The binder covers a surface of the minor capsid protein from Lactobacillaceae made up of an exposed strand edge and the helices beside it. All structures and outcomes here come from computation, so they are plausible predictions that no experiment has checked.

Target sequence: MTNKVDLSPLVTRLNNLNVLTNRLADVIVRDSDQYVPFLNGYLAGHVSRIKTGTGVTIVWTEPYAAYMYGGKVMVKAPDTMGQRRGYRKVVTNRPLNYNHTKHALAQKGWVDKAYLVNGHNWAALVAHGLGAT

Starting binder: SDDFKGKNIISFDLIIRKYTDEDGNISLYVFLNFKMHDAETGDTSFALPPQVYDPETDEFIIDESIDPEDFLDEDGNLIPVEGYEDVTVADLLN

A model of the two together, with the target as the first chain:
């Protein structure tokens, strides 16, 4: 008996890796959606998937997305008060308040939260996509 | 400042690696690693435990004996590890 694994039966499943990465990206967006801050739906409704060779980059594309993700109030730095150009903002320790009317679980770090809850499901999705029928 | 501009929220990579042990036995591993951008703390990364193909059951199973952080640099990129090589599907057909 040889010690080598015969990988030939996997060809069709491995040829579907591009489909699998797209499916995983959709699942990550779906699992994150309930945690995305939602007032008028622009943030939650504007998400892009960018293929990156072996993977996907998922971007919430509203200009304020990273600010909402960080979840802290920002104010003008005192040394730039009154400036029309070149003013700088600093992060404070005060948390942002999110509207919970549409998304009861809206919060900062919505993908971190989704991973905490669903990371095992994401691993299982990959396993099923590679091997199970 | 405009710390918010140009930041990606999350990216992931799904990478196949072939492991060859000292006896020439071959195992097929799938790695899934993530990078996230945090406006407060900067970039972070993490990986799920890799999965290995089990030919007896025709399934991929989690290999909990592998610490996925051993396969990443501080920026969350996969690094070379002895015995492992990146492969494509075409490479596996040779």
């Amino acid at each position: 008996m040889t010690n080598k694994v015969d990988l030939s039966p996997l060809v069709t499943r491995l040829n579907n890796l591009n489909v699998l990465t797209n499916r995983l990206a959709d699942v990550i967006v779906r699992d994150s959606d309930q945690y995305v801050p939602f007032l008028n739906g622009y943030l939650a409704g504007h998400v892009s998937r960018i293929k990156t060779g072996t993977g996907v980059t998922i971007v919430w594309t509203e200009p304020y997305a990273a600010y909402m993700y960080g979840g802290k109030v920002m104010v003008k730095a005192p040394d730039t008060m009154g400036q029309r150009r070149g003013y700088r903002k600093v992060v404070t320790n005060r948390p942002l308040n999110y509207n919970h009317t549409k998304h009861a679980l809206a919060q900062k770090g919505w993908v971190d939260k989704a991973y905490l809850v669903n990371g095992h499901n994401w691993a299982a999705l990959v396993a099923h996509g590679l091997g199970a029928t | 400042s405009d710390d918010f501009k140009g930041k990606n929220i999350i990216s992931f990579d799904l990478i196949i690696r072939k492991y060859t042990d000292e006896d020439g036995n071959i195992s097929l591993y799938v790695f899934l690693n993530f990078k996230m951008h945090d406006a407060e703390t900067g970039d972070t990364s993490f990986a799920l435990p890799p999965q290995v193909y089990d030919p007896e059951t025709d399934e991929f199973i989690i290999d909990e004996s592998i610490d996925p952080e051993d396969f990443l640099d501080e920026d969350g990129n996969l690094i070379p590890v002895e015995g492992y090589e990146d492969v494509t599907v075409a490479d596996l057909l040779n």

The binder's first strand pairs with target residues T54 to I58, while the rest of its sheet lies across the helices. Every mutation is in the binder, and each trial builds on, and is compared with, the best design so far, called the incumbent.

Q: Binder L14 sits among target L17, L20, T21 and V126, and binder L28 grazes target L7, L10 and L14. Could L14->Q + L28->V give a tighter predicted hold?

A: No, a looser hold is predicted. Q14 hydrogen-bonds to target T21 but leaves L20 and V126, V28 meets target L10, and the pose shifts. Lost hydrophobic packing may be responsible, but the two mutations cannot be separated.

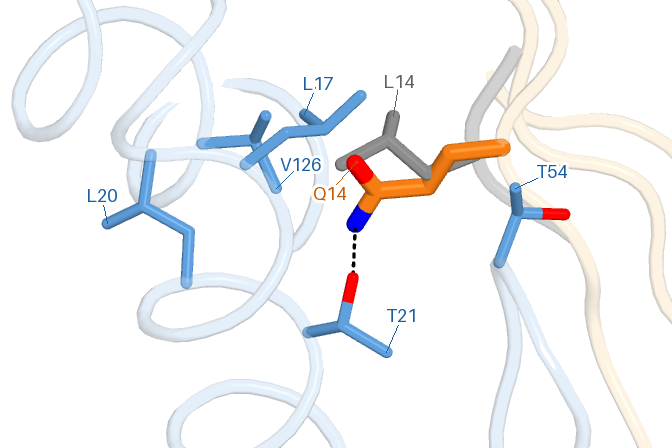
L14->Q beside target L17, L20, T21 and V126, with the old side chain gray, the new one orange and target residues blue. Dashes in these pictures mark polar contacts in a single prediction; the text counts only contacts that most of the models share.

Q: Binder F12, next to L14 on the first strand, nestles against target T21, L24, A25, I28 and V56. Gain, loss or no change from F12->L + L14->V?

A: Essentially no change is predicted. Of those partners, L12 packs only against L24, while V14 touches target L17 and T21. Both keep their backbone hydrogen bonds, which may be why smaller side chains are tolerated.

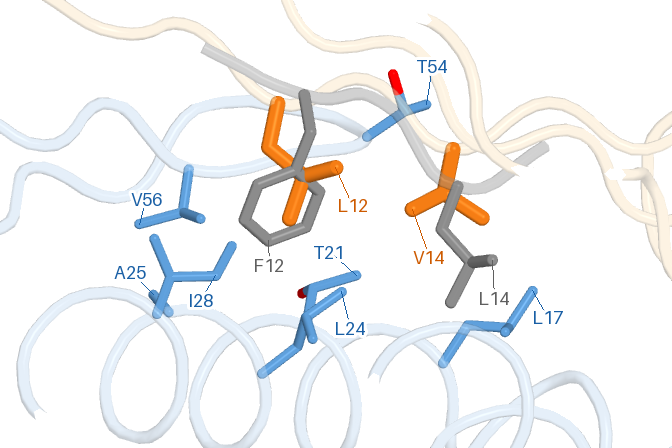
F12->L + L14->V near target L17, T21, L24 and V56.

Q: Binder A47 lies in a loop, with no lasting target contact. Would A47->P be worth keeping for binding?

A: Not especially; predicted binding barely changes. The proline just brushes target Y115, apparently too lightly to matter.

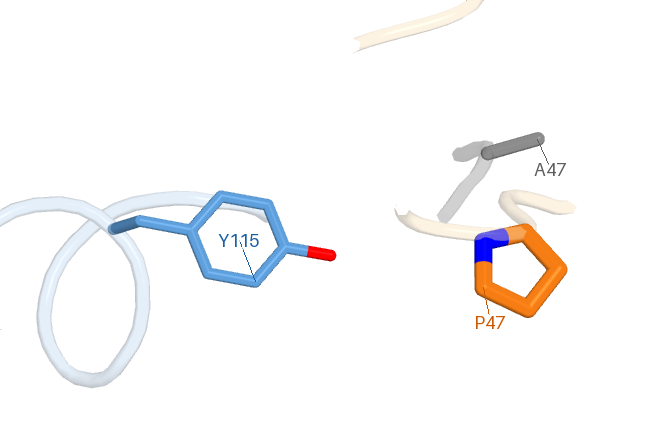
A47->P near target Y115, with the old binder laid onto the new pose.

Q: Binder M36, on the second strand, rests on target D112, and loop residue A39 skims target A66 and G70. After M36->L + A39->G, does the binder attach better in the model?

A: Yes, it is predicted to attach better, and this becomes the incumbent. L36 adds target Y69, G39 stays near A66, and binder N8 gains a backbone hydrogen bond with target W60. Either leucine's fit or glycine's flexibility might help the sheet settle.

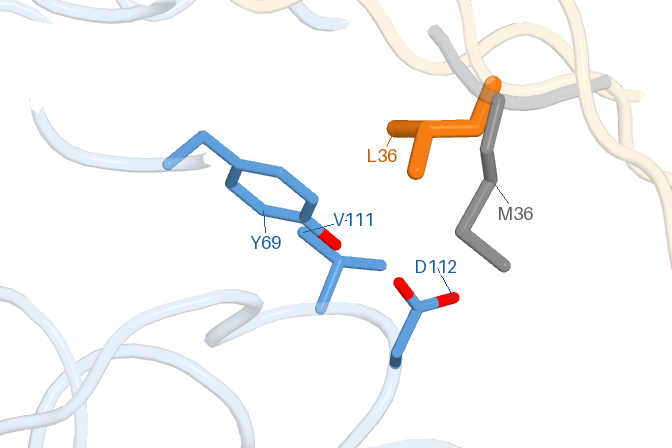
M36->L among target Y69, V111 and D112.

Q: Binder L36 now touches target Y69 and D112, and binder Y53 leans on target L10. Does L36->M + Y53->A reduce predicted affinity?

A: Yes, the model has it falling. M36 trades Y69 for target V111 and Y115, A53 still reaches L10, and binder D58 loses its salt bridge with target R13. Either the returning methionine or the missing aromatic ring could be the cost.

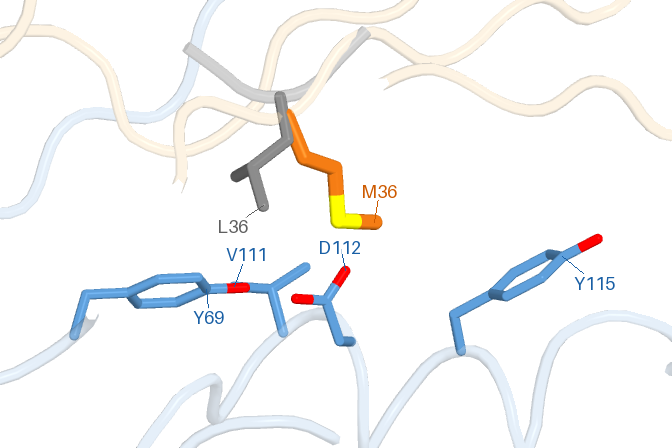
L36->M with target Y69, V111, D112 and Y115.

Q: Binder I10 pairs with target I58 and packs against it and V111, while loop residue E40 grazes target V91. Could I10->M + E40->R tighten the modelled hold?

A: No, the predicted hold is far looser. The model cannot place the binder reliably, so there are no trustworthy new contacts to explain the result.

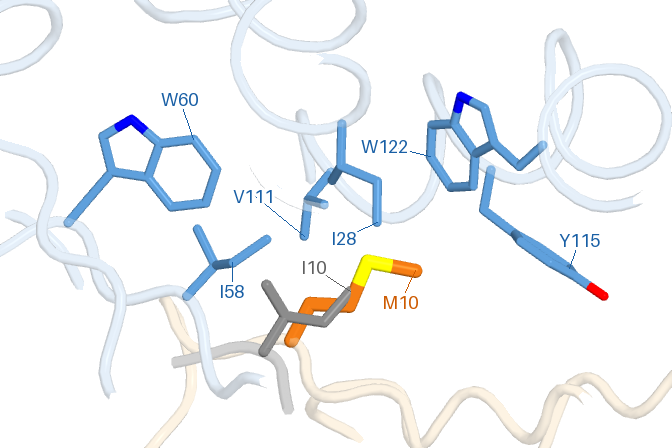
I10->M with target I28, I58, W60, V111 and W122.

Q: On the second strand, binder L28 lightly touches target L10 and L14, and binder F34 lies against target I28 and W122. Is L28->E + F34->N a predicted gain, a loss or neither?

A: A loss. E28 turns to target S8 and P9, hydrogen-bonding to the serine, and N34 has no lasting partner. One polar contact probably cannot repay the removal of hydrophobic side chains from a greasy surface.

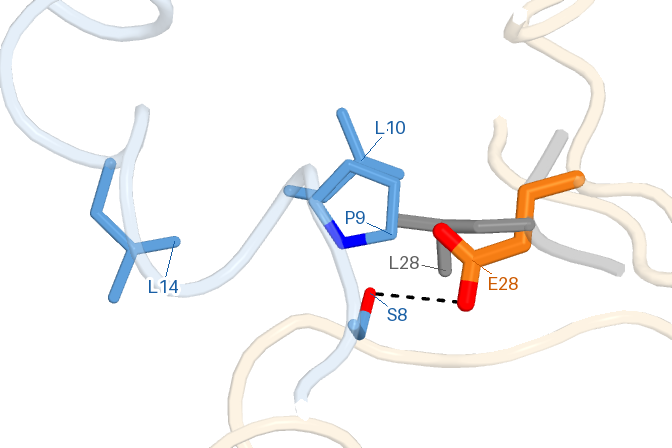
L28->E near target S8, P9, L10 and L14.

Q: Binder D13, on the first strand, only skims target T52, T54 and G55. Would D13->A be worth adopting?

A: No, predicted binding declines. Alanine still skims target T54 and G55, and so small a difference in contacts does not explain the loss.

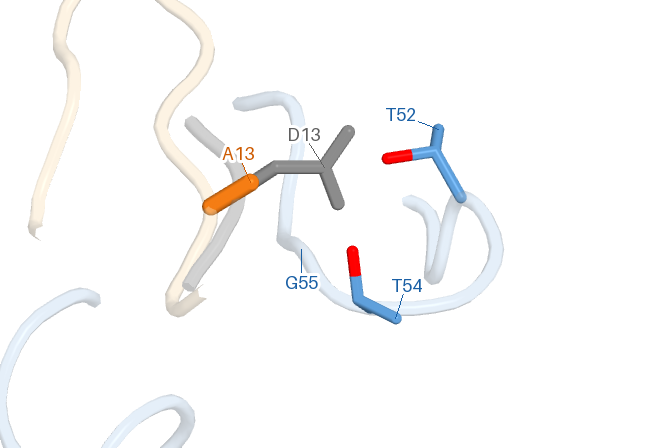
D13->A beside target T52, T54 and G55.

Q: Binder I10 packs against target I58 and V111, and binder F60 against target L10 and L130. After I10->M + F60->I, is attachment expected to be better?

A: No, it is expected to be poorer. M10 adds target I28, but I60 gives up L10, and binder S11 loses a hydrogen bond to target T57. The shorter reach at 60 may contribute. Since I10->M allows a pose here, the earlier collapse probably involves E40->R, alone or in combination.

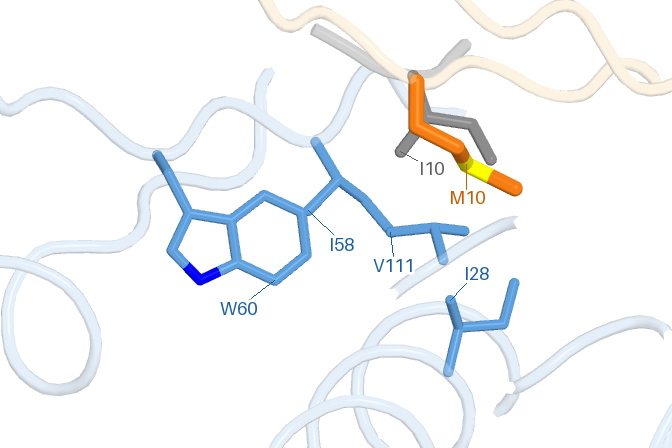
I10->M among target I28, I58, W60 and V111.

Q: Binder L28 has only glancing contact with target L10 and L14. Does L28->D reduce computed affinity?

A: Yes, it reduces it. D28 touches target L10, but binder Y53 loses that same leucine and binder V89 loses target L14. As every replacement at 28 accompanies a loss, leucine may be supporting the surrounding hydrophobic cluster.

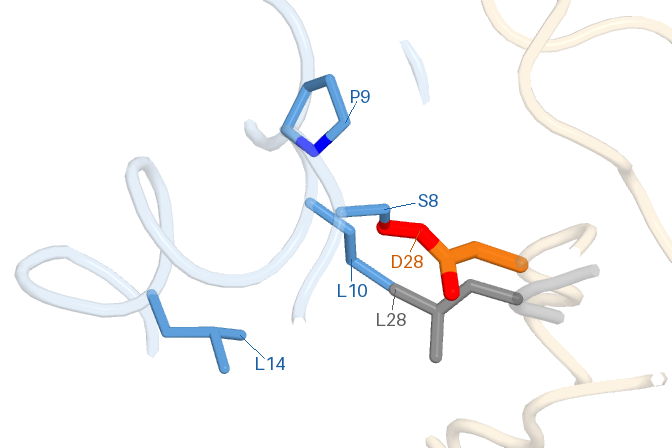
L28->D near target S8, P9, L10 and L14.

Q: Binder F60, on the fifth strand, spans target L10 and L130. Could F60->E give a firmer predicted hold?

A: No, a much looser one. E60 abandons both leucines and hydrogen-bonds to the backbone of target G131. This lone mutation suggests that the site needs a large nonpolar group bridging the two helices.

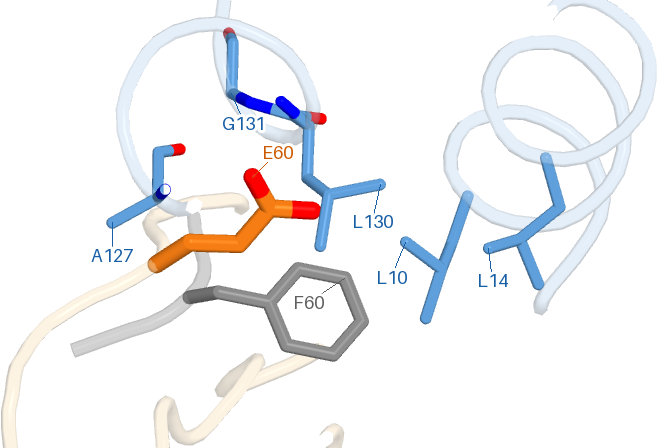
F60->E with target L10, A127, L130 and G131.

Q: Binder G39 just brushes target A66. Gain, loss or no change from G39->L?

A: A predicted loss. Leucine finds no lasting partner, and binder N8 slips off target A65. The loop may favor a backbone shape that glycine adopts more easily.

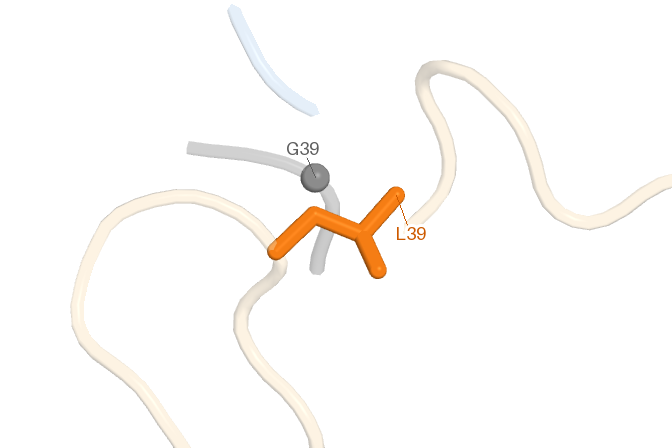
G39->L, with no target residue close enough to be drawn.

Q: Binder F12 fills the hollow lined by target T21, L24, A25, I28 and V56, while binder E59 has no regular partner. Would F12->Y + E59->M be worth keeping?

A: No, modelled binding declines. Y12 keeps the packing and hydrogen-bonds to the backbone of target T21 and A25, M59 stays clear of the target, and binder S11 loses its bond to target T57. Burying a hydroxyl may cost more than it returns, though M59 could also contribute.

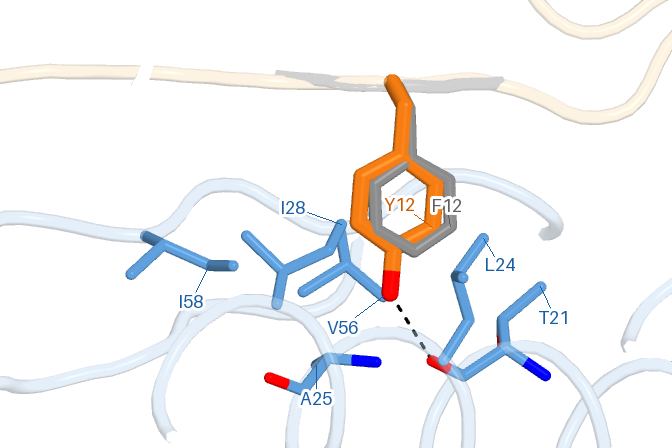
F12->Y among target T21, L24, A25, I28 and V56.

Q: Binder Q51, on the fourth strand, rests on target A127. After Q51->V, does the model have the binder attaching better?

A: Yes, it attaches better in the model, so V51 joins the incumbent. Valine keeps target A127, and binder L32 shifts from target L24 to A123. A nonpolar, strand-favoring residue plausibly suits this alanine-rich helix face.

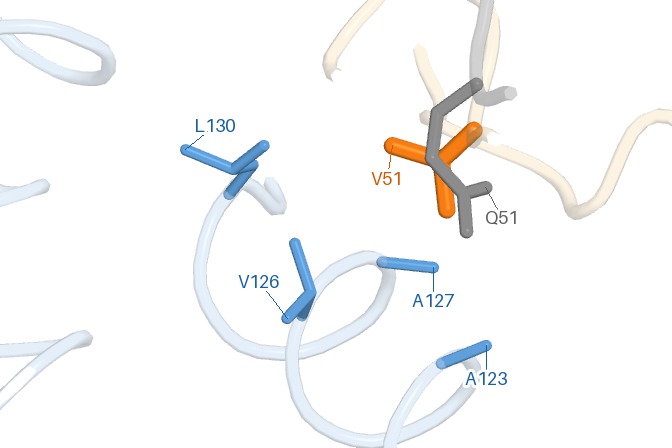
Q51->V against target A123, V126, A127 and L130.

Q: Binder A47 now makes a backbone hydrogen bond to target Y115, and binder P49 grazes target A123. Does A47->P + P49->I reduce predicted affinity?

A: No, it raises it, and both mutations carry forward. P47 packs against target Y115 and I49 against A123. Since A47->P alone is neutral in an earlier background, the isoleucine or the combination is the likelier source, perhaps by covering more of the helix.

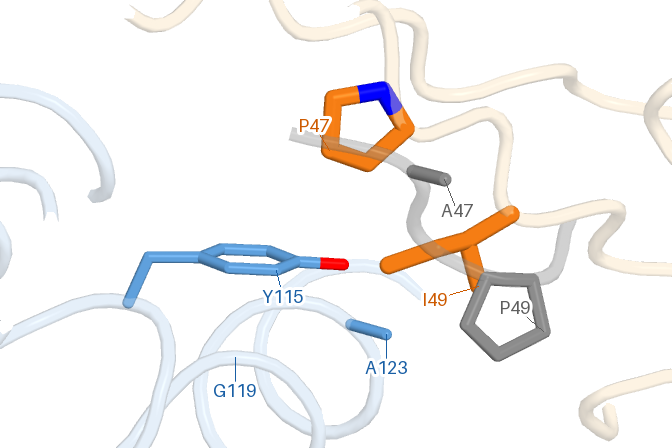
A47->P + P49->I with target Y115, G119 and A123.

Q: Binder F4, in a loop, contacts target A66, Y67, G70 and V91, and binder D13 now hydrogen-bonds to target T54 and G55. Could F4->L + D13->A tighten the predicted hold?

A: No, the hold stays similar. L4 merely brushes target A66, and A13 skims T54 and G55. New hydrogen bonds from binder S11 to target T57 and binder L14 to target T54 may compensate. The earlier penalty for D13->A thus seems to depend on context.

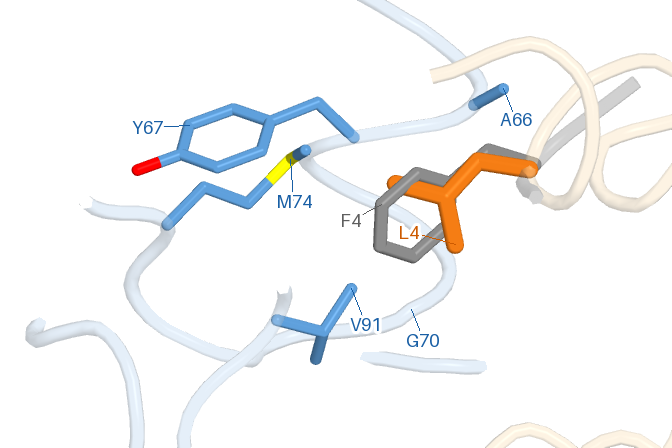
F4->L near target A66, Y67, G70, M74 and V91.

Q: Binder F34 packs against target Y115 and W122, and binder G39 lies close to target Y69, G70, K108 and G109. Gain, loss or no change from F34->Q + G39->E?

A: A large predicted loss. Q34 hardly reaches the aromatic pair, E39 has no lasting contact, and binder H37 loses its backbone hydrogen bond to target Y69. Both positions feature in earlier losses, so both mutations may hurt.

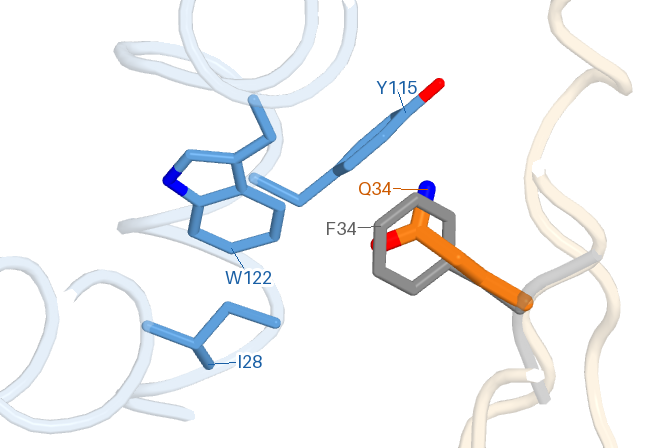
F34->Q beside target I28, Y115 and W122.

Q: Binder N33 and D43, on the second and third strands, have no regular contact with the target. Would N33->R + D43->E be worth adopting?

A: Yes, predicted binding improves, making this the incumbent. Neither new side chain engages the target. Binder S11 and L14 gain hydrogen bonds to target T57 and T54 as binder D13 loses one, but the contacts offer no direct explanation.

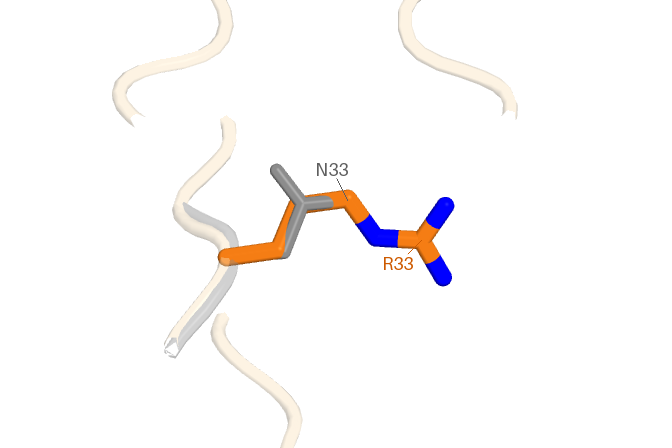
N33->R, with no target residue close enough to be drawn.

Q: Binder L14 touches target L17 and T21, and binder Y53 touches target L10. After L14->H + Y53->W, is the binder predicted to attach better?

A: No, about as before. H14 adds target N18 and T54, and W53 adds target V5 and L7, but binder V30 loses target L130 and binder P55 loses V5. The gains and losses may cancel.

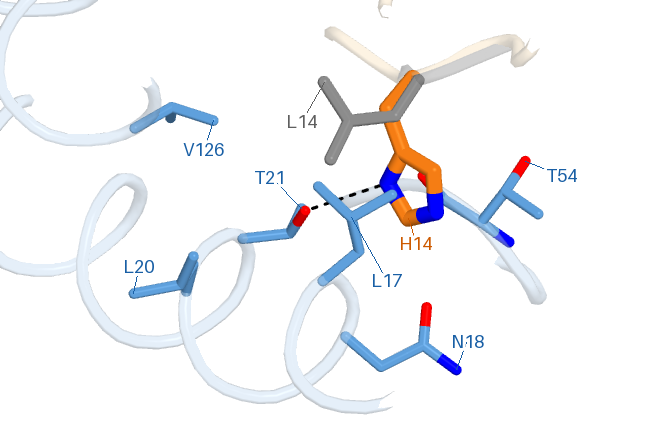
L14->H among target L17, N18, L20, T21 and T54.

The best design overall carries M36->L + A39->G + Q51->V + A47->P + P49->I + N33->R + D43->E. Its predicted binding is far better than the start's, and its interface is modelled with confidence.

Final binder: SDDFKGKNIISFDLIIRKYTDEDGNISLYVFLRFKLHDGETGETSFPLIPVVYDPETDEFIIDESIDPEDFLDEDGNLIPVEGYEDVTVADLLN

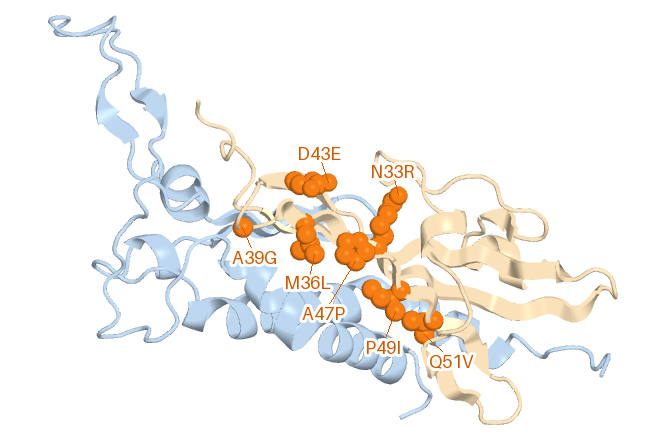
The whole final complex, with the target pale blue, the binder pale orange and side chains that differ from the start as orange spheres.

The predictions favor a binder that pairs with the target's exposed strand, through the backbones of binder positions 8, 10, 12 and 14, and covers the neighboring helices with nonpolar side chains. Along that strand, the best design has isoleucine at 10, phenylalanine at 12 and leucine at 14, although leucine at 12 and valine or histidine at 14 are tolerated in the combinations tried.

Over the helices, the model prefers binder F60 across target L10 and L130, binder F34 against target Y115 and W122, and binder I49 and V51 on target A123 and A127. It also favors leucine at binder positions 28 and 36, an aromatic ring at 53 and glycine at 39, with the evidence for 34, 36, 49 and 53 coming from paired mutations. At the rim, binder E40 and D58 form salt bridges with target K108 and R13.

The changes to avoid, by these predictions, are acids at binder positions 28 and 60, polar side chains at 34, bulk at 39 and probably a charge reversal at 40. A new hydrogen bond is not expected to make up for lost hydrophobic packing on this surface.